# Editing a minibinder against a Desulfosarcina histidine kinase protein

The target is a signal transduction histidine kinase dimerisation/phosphoacceptor domain-containing protein from Desulfosarcina.

Target sequence, possibly one domain of the protein: MVPEATKALSEKQVVTHEFVNSLTSVRSLSALLADYPGLDAGDRNRFINIVRDETERLVRLMDRLNVVTETTA

Starting minibinder, 94 residues: PSPAERRVARREGRLYRLMRRFNKAYLLGASSEELEEIAQEIFEELEEAEELGEDLAEVVDPNALAGFMAVMAIKGSPKFKRKALRFLRIAAAL

Backbone model:
């Protein structure tokens, strides 16, 4: 069982970590799509879908961050 | 849990920490040398997982894997670029 104080600190760290992961994927896959015109259409579509999914995750993570910061008010 | 399940869980933990280190270093503008040092550890874990028949979806988040492999496909030395393109397709299929 994780102590309550440890869970509270790790929730903010978890949100930040997931944000960094999603941002990395969006940045790197977008660069790959732009710089590698030789990708076949199947691979290109798959990578675009990952970018879309990760962008939506970033929106949800931003909402979680806003909730965390406002609940202290 | 079985010995195999413990091995997979330990690998998942190591990969989680390696991916965290890599992603932070990448976004903060670390040198190619620093990125490749972390990347080598990540590739070693993934290749060992394949050798032992472990399910990659159990040891790493597929989206994090795809992002890592995209960085290495762009910035990596030739040996890393080839490995990265192979794993990137695997990650996209997970």
């Amino acid at each position: 069982m994780v102590p309550e104080a440890t869970k509270a600190l790790s929730e903010k760290q978890v949100v930040t970590h997931e944000f960094v992961n999603s941002l990395t994927s969006v940045r790197s896959l977008s660069a790959l799509l732009a710089d590698y015109p030789g990708l076949d259409a199947g691979d290109r579509n798959r990578f675009i879908n990952i970018v879309r999914d990760e962008t939506e995750r970033l929106v949800r993570l931003m909402d979680r961050l806003n909730v965390v910061t406002e609940t202290t008010a | 849990p079985s010995p195999a399940e413990r091995r997979v869980a330990r690998r998942e933990g190591r990969l989680y920490r390696l991916m965290r280190r890599f992603n932070k270093a990448y976004l903060l503008g670390a040198s190619s040398e620093e990125l490749e040092e972390i990347a080598q550890e990540i590739f070693e874990e993934l290749e060992e997982a394949e050798e032992l028949g472990e399910d990659l979806a159990e040891v790493v988040d597929p989206n994090a894997l795809a992002g890592f492999m995209a960085v290495m496909a762009i910035k990596g030395s030739p040996k890393f670029k080839r490995k990265a393109l192979r794993f990137l397709r695997i990650a996209a299929a997970l």

All structures and binding effects here come from computation, and none has been measured.

## Binder helices 1, 3 and 4

The first step makes K24→V/A73→L/I74→Y, removing a positive charge from binder helix 1 and enlarging two neighbours in helix 3. The starting design has no reliable placement on the target, so the old residues have no known partners. The variant ranks worse. Its placement is uncertain too, and the starting design remains the current lead, on which the next edits are made.

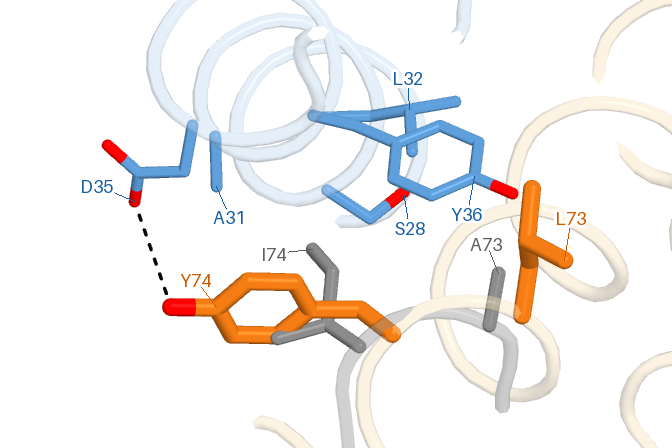
Binder edits I74→Y/A73→L with target S28, A31, L32, D35 and Y36; old side chains are gray, new ones orange and target residues blue. Only one of the repeated predictions is pictured each time, with dashes for its possible hydrogen bonds; the text goes by what most predictions agree on, which may be fewer bonds.

Next comes L27→N/A66→F/A70→I, which makes a helix 1 leucine polar and replaces two helix 3 alanines with bulky hydrophobic residues. The predicted effect is negative. With the binding position still unresolved, no contact can explain why.

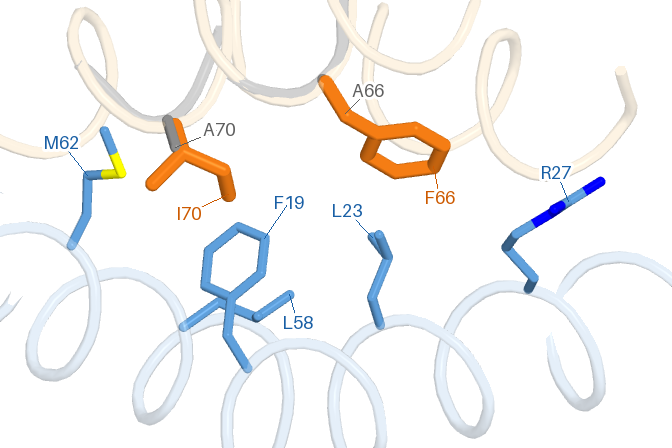
A70→I/A66→F with target F19, L23, R27, L58 and M62, the old binder laid onto the new pose.

Y26→R/L27→E/A66→W puts opposite charges side by side in helix 1 and a large aromatic group in helix 3. This combination is predicted to bind worse than the current lead, and it finds no dependable site on the target.

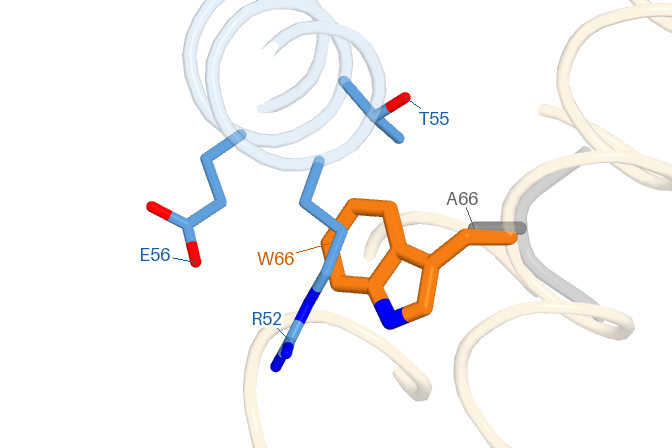
A66→W with target R52, T55 and E56, the old binder superimposed on the new pose.

A70→M/A73→L lengthens two side chains about a turn apart in helix 3. The pair is predicted to be harmful. The added hydrophobic surface does not settle where the binder sits.

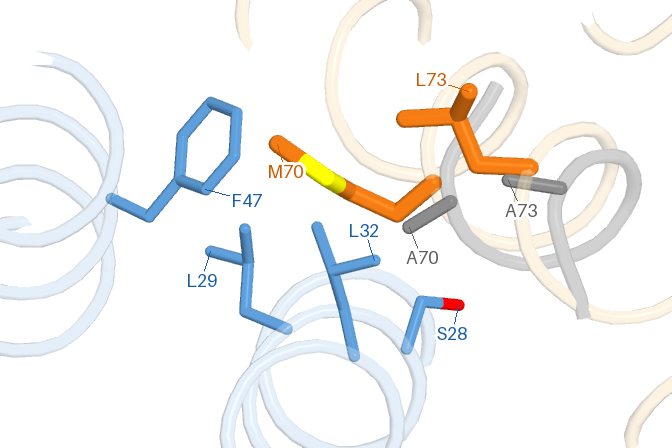
A70→M/A73→L alongside target S28, L29, L32 and F47.

In helix 4, A92→W exchanges a methyl group for an indole near the end of the binder. The result is inferior by the score. The edit is made alone, so the loss belongs to it, but the complex is too uncertain to show a cause.

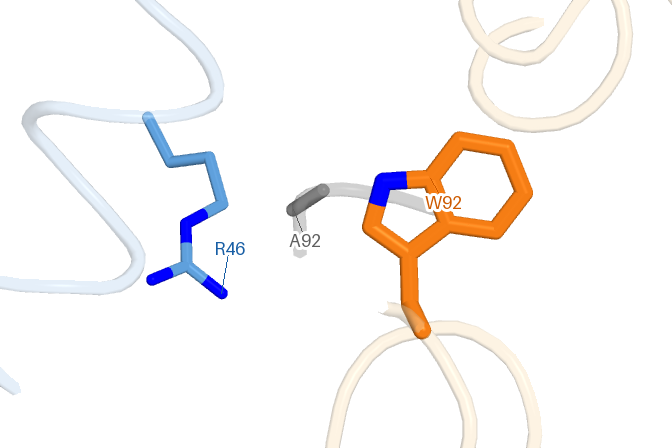
A92→W near target R46, with the old binder overlaid on the new pose.

R20→K/G67→N/L88→Y keeps a positive charge in helix 1, gives a helix 3 glycine a side chain and makes a helix 4 leucine aromatic. It ranks worse, again without contacts that can be trusted. The current lead is still the starting design.

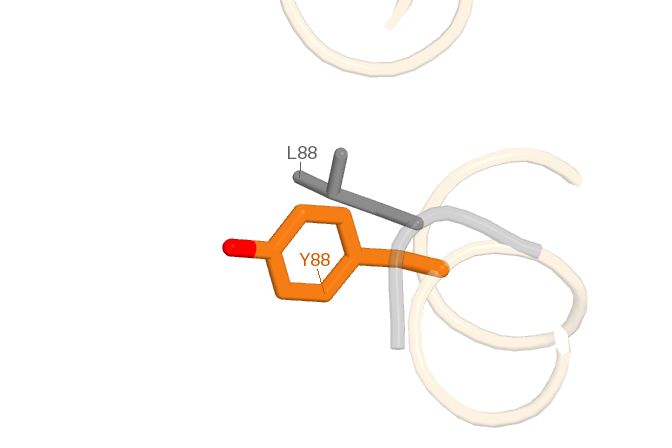
L88→Y with the old binder laid onto the new pose and no target residue close enough to draw.

## Helix 1 and the patch around target V20

R20→Y replaces the flexible, charged arginine, whose partners are unknown, with an aromatic residue. The design is predicted to bind far better and becomes the current lead. It now has a defined place on the target, with binder Y20 resting against target H17 and V20. A broad, uncharged ring probably suits this pairing of a histidine ring and a small hydrophobic side chain, giving helix 1 an anchor.

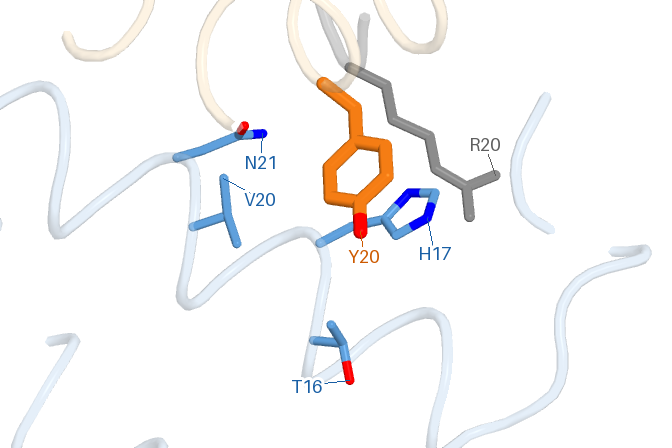
R20→Y beside target T16, H17, V20 and N21.

Two turns along the helix, L27→P changes a leucine that lies against target V20 and L23. The predicted effect is strongly negative, and the binder's placement becomes uncertain again. Proline cannot reach as far as leucine and lacks the backbone NH that a helix uses for hydrogen bonding. It may therefore both remove a hydrophobic contact and distort the helix carrying binder Y20.

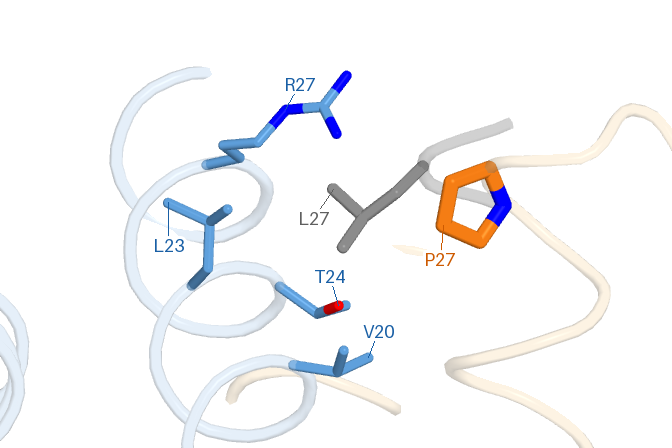
L27→P with target V20, L23, T24 and R27.

## Along the target helix from N21 to D35

A73→V/I74→L edits helix 3, where the alanine makes a backbone hydrogen bond to target Y36 and the isoleucine touches target A31 and L32. The pair ranks better, and both edits join the current lead.

Binder V73 now nestles against target L32 and Y36 in place of that hydrogen bond, while binder L74 keeps the old contacts and also reaches target D35. Elsewhere, binder E12 loses a hydrogen bond to the backbone of target A5. Moderate aliphatic side chains seem to fit this largely hydrophobic patch, although neither edit can be credited separately. The bulkier pair in the first step came with another edit and without binder Y20, so it is no clean test of size.

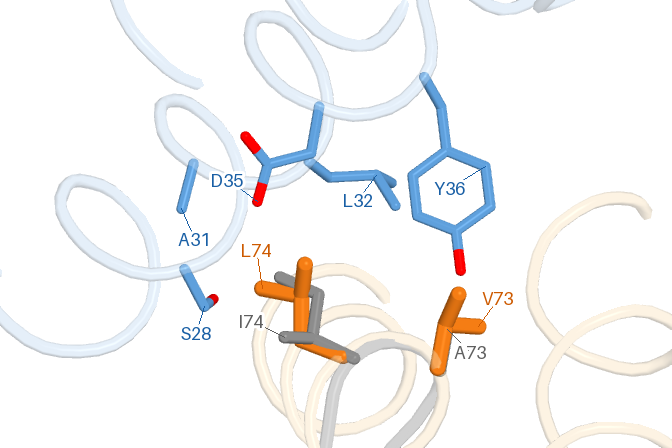
I74→L/A73→V facing target S28, A31, L32, D35 and Y36.

Back in helix 1, the next step is N23→S/Y26→W. The asparagine hydrogen-bonds to target N21 and touches T24, while the tyrosine lies across target T24, R27 and S28. The edits are predicted to be harmless but bring no gain, so they are not kept. Binder S23 touches target V20 and T24 and hydrogen-bonds to the latter, and the tryptophan covers the same residues as the tyrosine. Similar coverage may explain the tie, even though binder Y16 loses a hydrogen bond to target E18 and binder A66 leaves target L29.

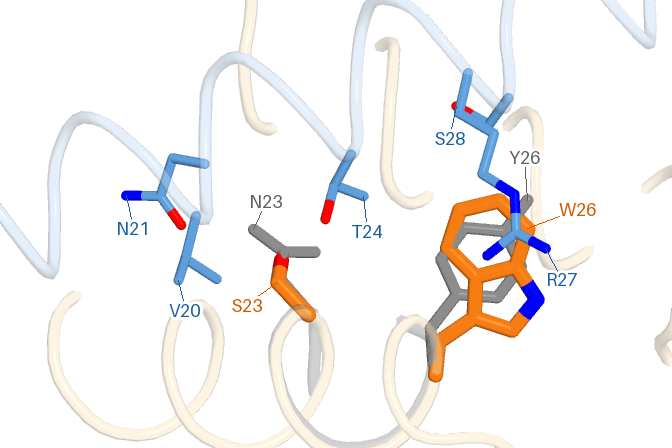
Y26→W/N23→S with target V20, N21, T24, R27 and S28.

## The polar surface around target N21, E54 and R57

M19→V/F22→G/A64→H changes three residues that have little to do with the target. Binder M19 only grazes target N21, binder F22 has no consistent partner, and binder A64 just brushes target S25. The variant is superior by the score, and all three edits pass into the current lead.

Binder H64 sits against target N21 and R57 and hydrogen-bonds to target S22, E54 and R57. The valine and glycine stay as detached as their predecessors. Binder N23 gains a backbone hydrogen bond to target T24, while helix 3 gives up some contact with target L29, L32 and D35. Histidine can donate and accept hydrogen bonds, which suits a polar surface, but this step cannot tell which edit brings the gain.

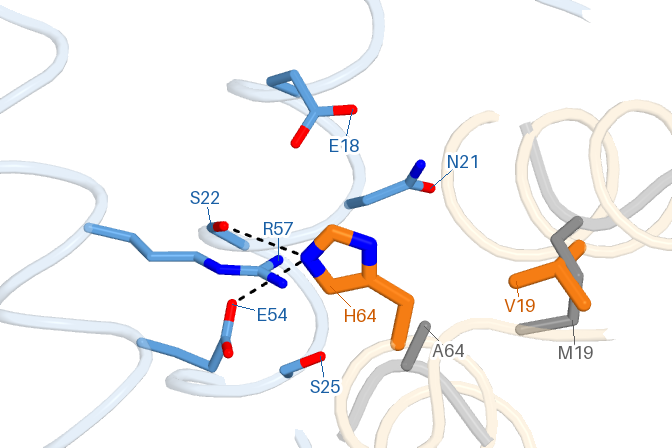
A64→H/M19→V with target E18, N21, S22, S25, E54 and R57.

Y20→N/N63→V/H64→W alters that histidine, the tyrosine on target H17 and V20, and binder N63. This asparagine touches target I50 and E54, hydrogen-bonds to the glutamate and makes a backbone hydrogen bond to target S25. The design ranks far worse.

Binder N20 still touches target H17 and bonds to its backbone, but no longer meets target V20. Binder V63 loses the bond to target E54, and binder Y16 leaves target H17. The tryptophan preserves much of the histidine's network, adding target E18 but dropping the hydrogen bond to target R57. Losing the ring at position 20 is a plausible cause, though the other edits may contribute.

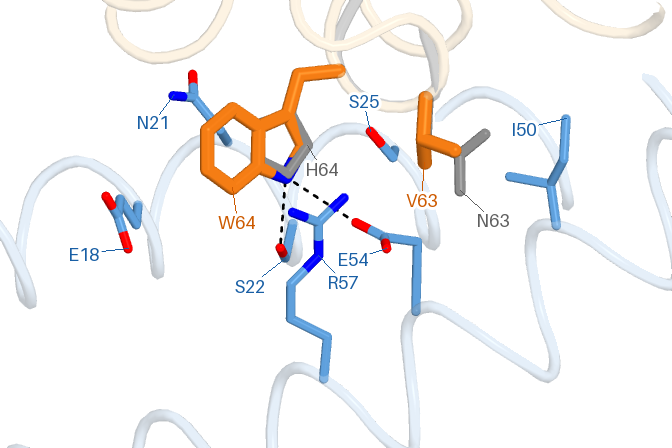
H64→W/N63→V among target E18, N21, S22, S25, I50, E54 and R57.

Y16→M/A57→M/N63→A trims the same asparagine. It also replaces a tyrosine touching target A5, T6 and H17, and a loop alanine with no lasting target contact. Predicted binding is about the same, and the current lead stays. Neither methionine holds on to the target. Binder A63 keeps the backbone bond to target S25 and still touches E54, while binder H64 gains a hydrogen bond to target N21. Unless the edits offset one another, neither the tyrosine's contacts nor the asparagine's side-chain bond seems essential.

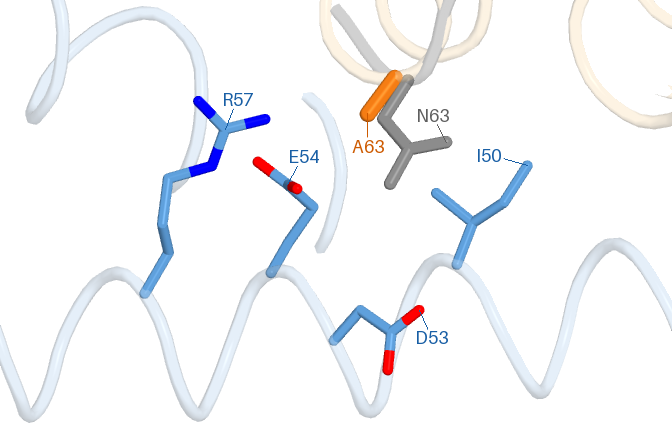
N63→A opposite target I50, D53, E54 and R57.

With Y20→R/N63→D, arginine returns in place of the ring on target H17 and V20, and the amide bonded to target E54 becomes an acid. The combination is predicted to be harmful. Binder R20 touches and hydrogen-bonds to target H17 but misses V20, and binder Y16 loses its contact with that histidine. Binder D63 sits close to the negative charges of target D53 and E54. Lost hydrophobic contact and charge repulsion could each account for the decline.

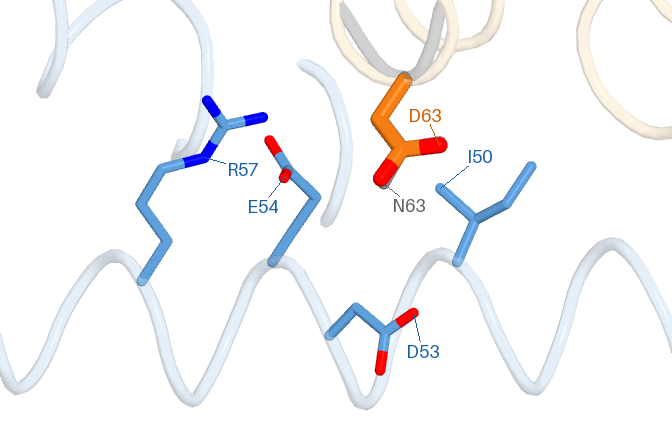
N63→D next to target I50, D53, E54 and R57.

## Side chains in the loop and helices 1 and 4

V60→I adds one carbon to a binder loop residue that has no regular contact with the target. The ranking hardly moves, and the edit is left behind. Isoleucine finds no steady partner either, which probably explains the result. Elsewhere, binder Y26 picks up target S28, and binder H64 no longer lies against target R57.

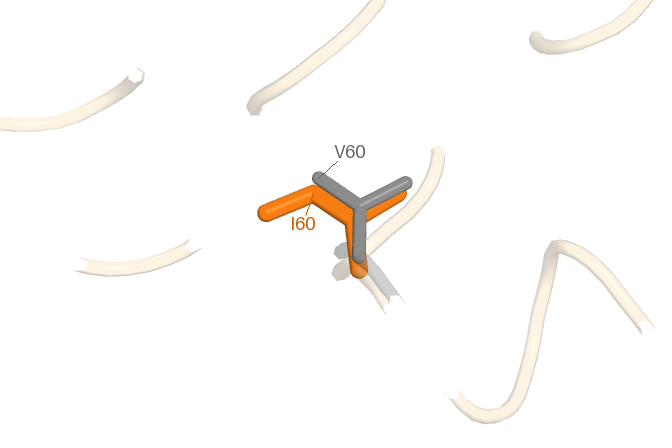
V60→I, with no target residue near enough to be shown.

V19→Q puts a longer, polar side chain where the binder's valine only skims target N21. The predicted effect is neutral, so valine stays. Glutamine makes the same glancing contact, with the same shifts at binder Y26 and H64 as in the previous step. This position appears to contribute little through direct contact.

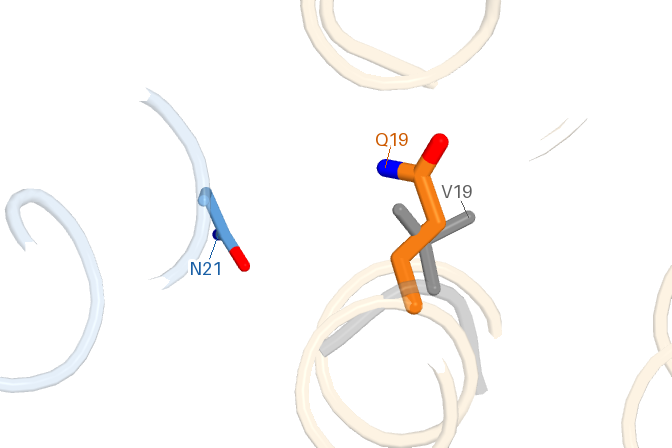
V19→Q beside target N21.

In helix 4, L88→V shortens a leucine that leans on target F47. The edit is predicted to be harmless, without displacing the current lead. Valine still reaches the phenylalanine, suggesting that either aliphatic residue serves. Other contacts shuffle: binder A70 gains target L32, binder L74 trades that leucine for target D35, and binder H64 eases away from target R57.

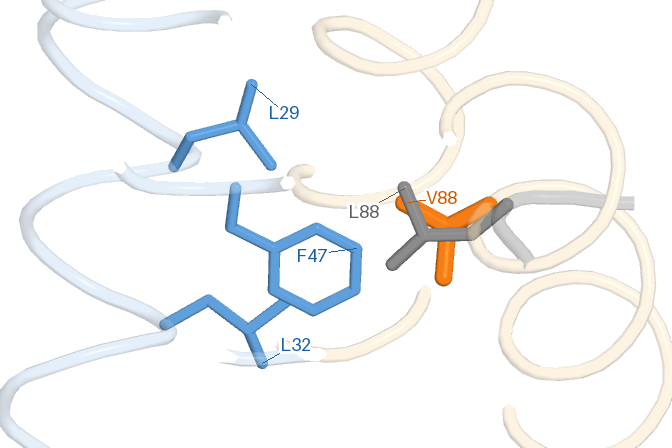
L88→V with target L29, L32 and F47.

## The start of helix 3

N63→V now appears alone, replacing the asparagine that touches target I50 and hydrogen-bonds to target E54. The design is predicted to bind worse. Valine retains the backbone bond to target S25 and still touches E54, but loses the side-chain bond and the contact with target I50. Nearby, binder D61 moves away from target E54 and loses its salt bridge to target R57, and binder H64 loses its bond to target S22. New hydrogen bonds to target H17 and Y36 form farther away.

Alanine also lacks the side-chain bond and is tolerated, albeit alongside other edits, so that loss is an incomplete explanation. Valine branches close to the backbone and may fit poorly here, disturbing its neighbours.

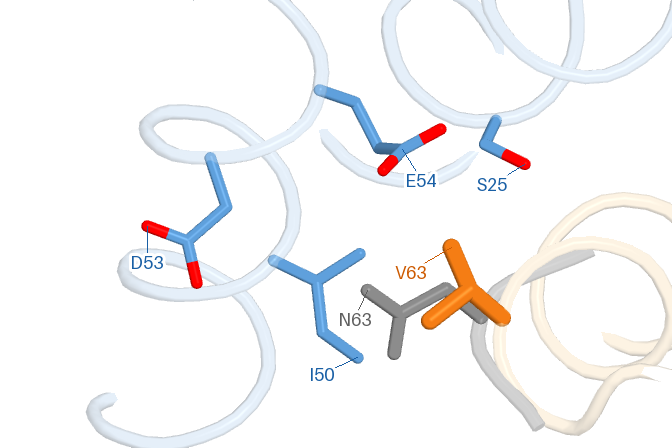
N63→V with target S25, I50, D53 and E54.

H64→A removes the ring that touches target N21 and R57 and hydrogen-bonds to target S22, E54 and R57. The variant is about level by the score, and the current lead keeps its histidine. Binder A64 touches only target N21. Meanwhile, binder Y16 gains contact with target L9 and a hydrogen bond to target H17, binder L88 reaches target L29, and binder D61 escapes the like charge of target E54.

These shifts may compensate, or the histidine's bonds may do little more than replace bonds to water. The earlier gain from M19→V/F22→G/A64→H therefore cannot simply be assigned to histidine, and the contacts leave its source unexplained.

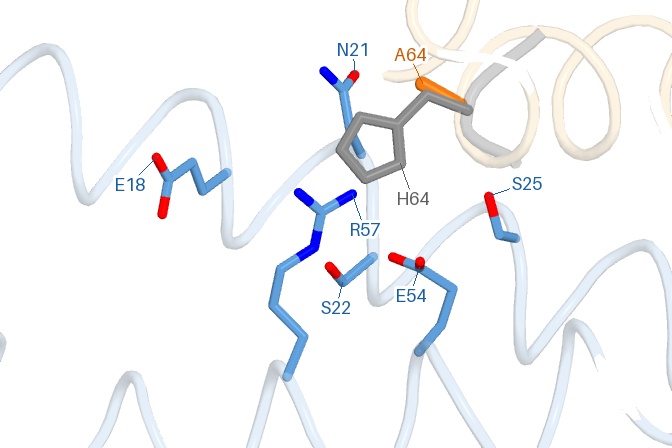
H64→A with target E18, N21, S22, S25, E54 and R57.

## The whole interface

The best design overall carries M19→V/R20→Y/F22→G/A64→H/A73→V/I74→L. It ranks far better than the start, and its interface is predicted with confidence.

Final sequence: PSPAERRVARREGRLYRLVYRGNKAYLLGASSEELEEIAQEIFEELEEAEELGEDLAEVVDPNHLAGFMAVMVLKGSPKFKRKALRFLRIAAAL

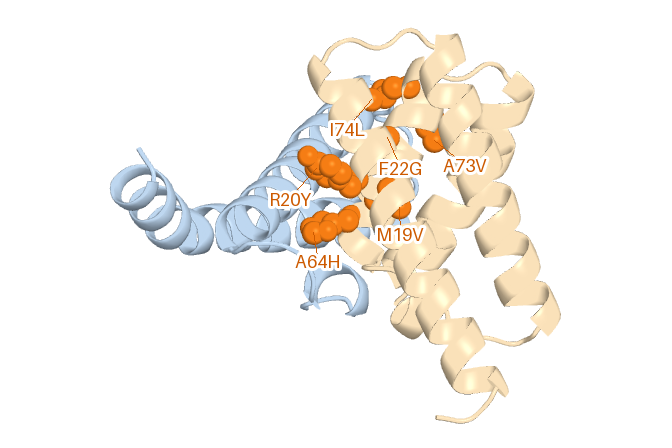
The final complex, with the target pale blue, the binder pale orange and side chains that differ from the start as orange spheres.

The predictions favor a binder that covers the target's hydrophobic patches from intact helices. The clearest preference is for tyrosine at binder position 20, against target H17 and V20, accompanied by leucine at 27 on target V20 and L23. Between them, a small polar residue at binder position 23 and an aromatic one at 26 cover target T24. In helix 3, the favored pair is valine at 73 and leucine at 74, around target A31, L32 and Y36.

Near target E54, the predictions favor asparagine at binder position 63, with alanine apparently tolerated, while 64 accepts histidine or alanine. Either leucine or valine at binder position 88 can meet target F47. The model also places binder A92 against target R46 and F47 and shows salt bridges from binder R89 to target D40 and D43, though no step tests those bridges.

The edits most clearly disfavored are proline at binder position 27 and valine at 63, along with tryptophan at 92 in the starting design. Combined edits also argue against giving up the ring at position 20 or placing a negative charge beside target D53 and E54.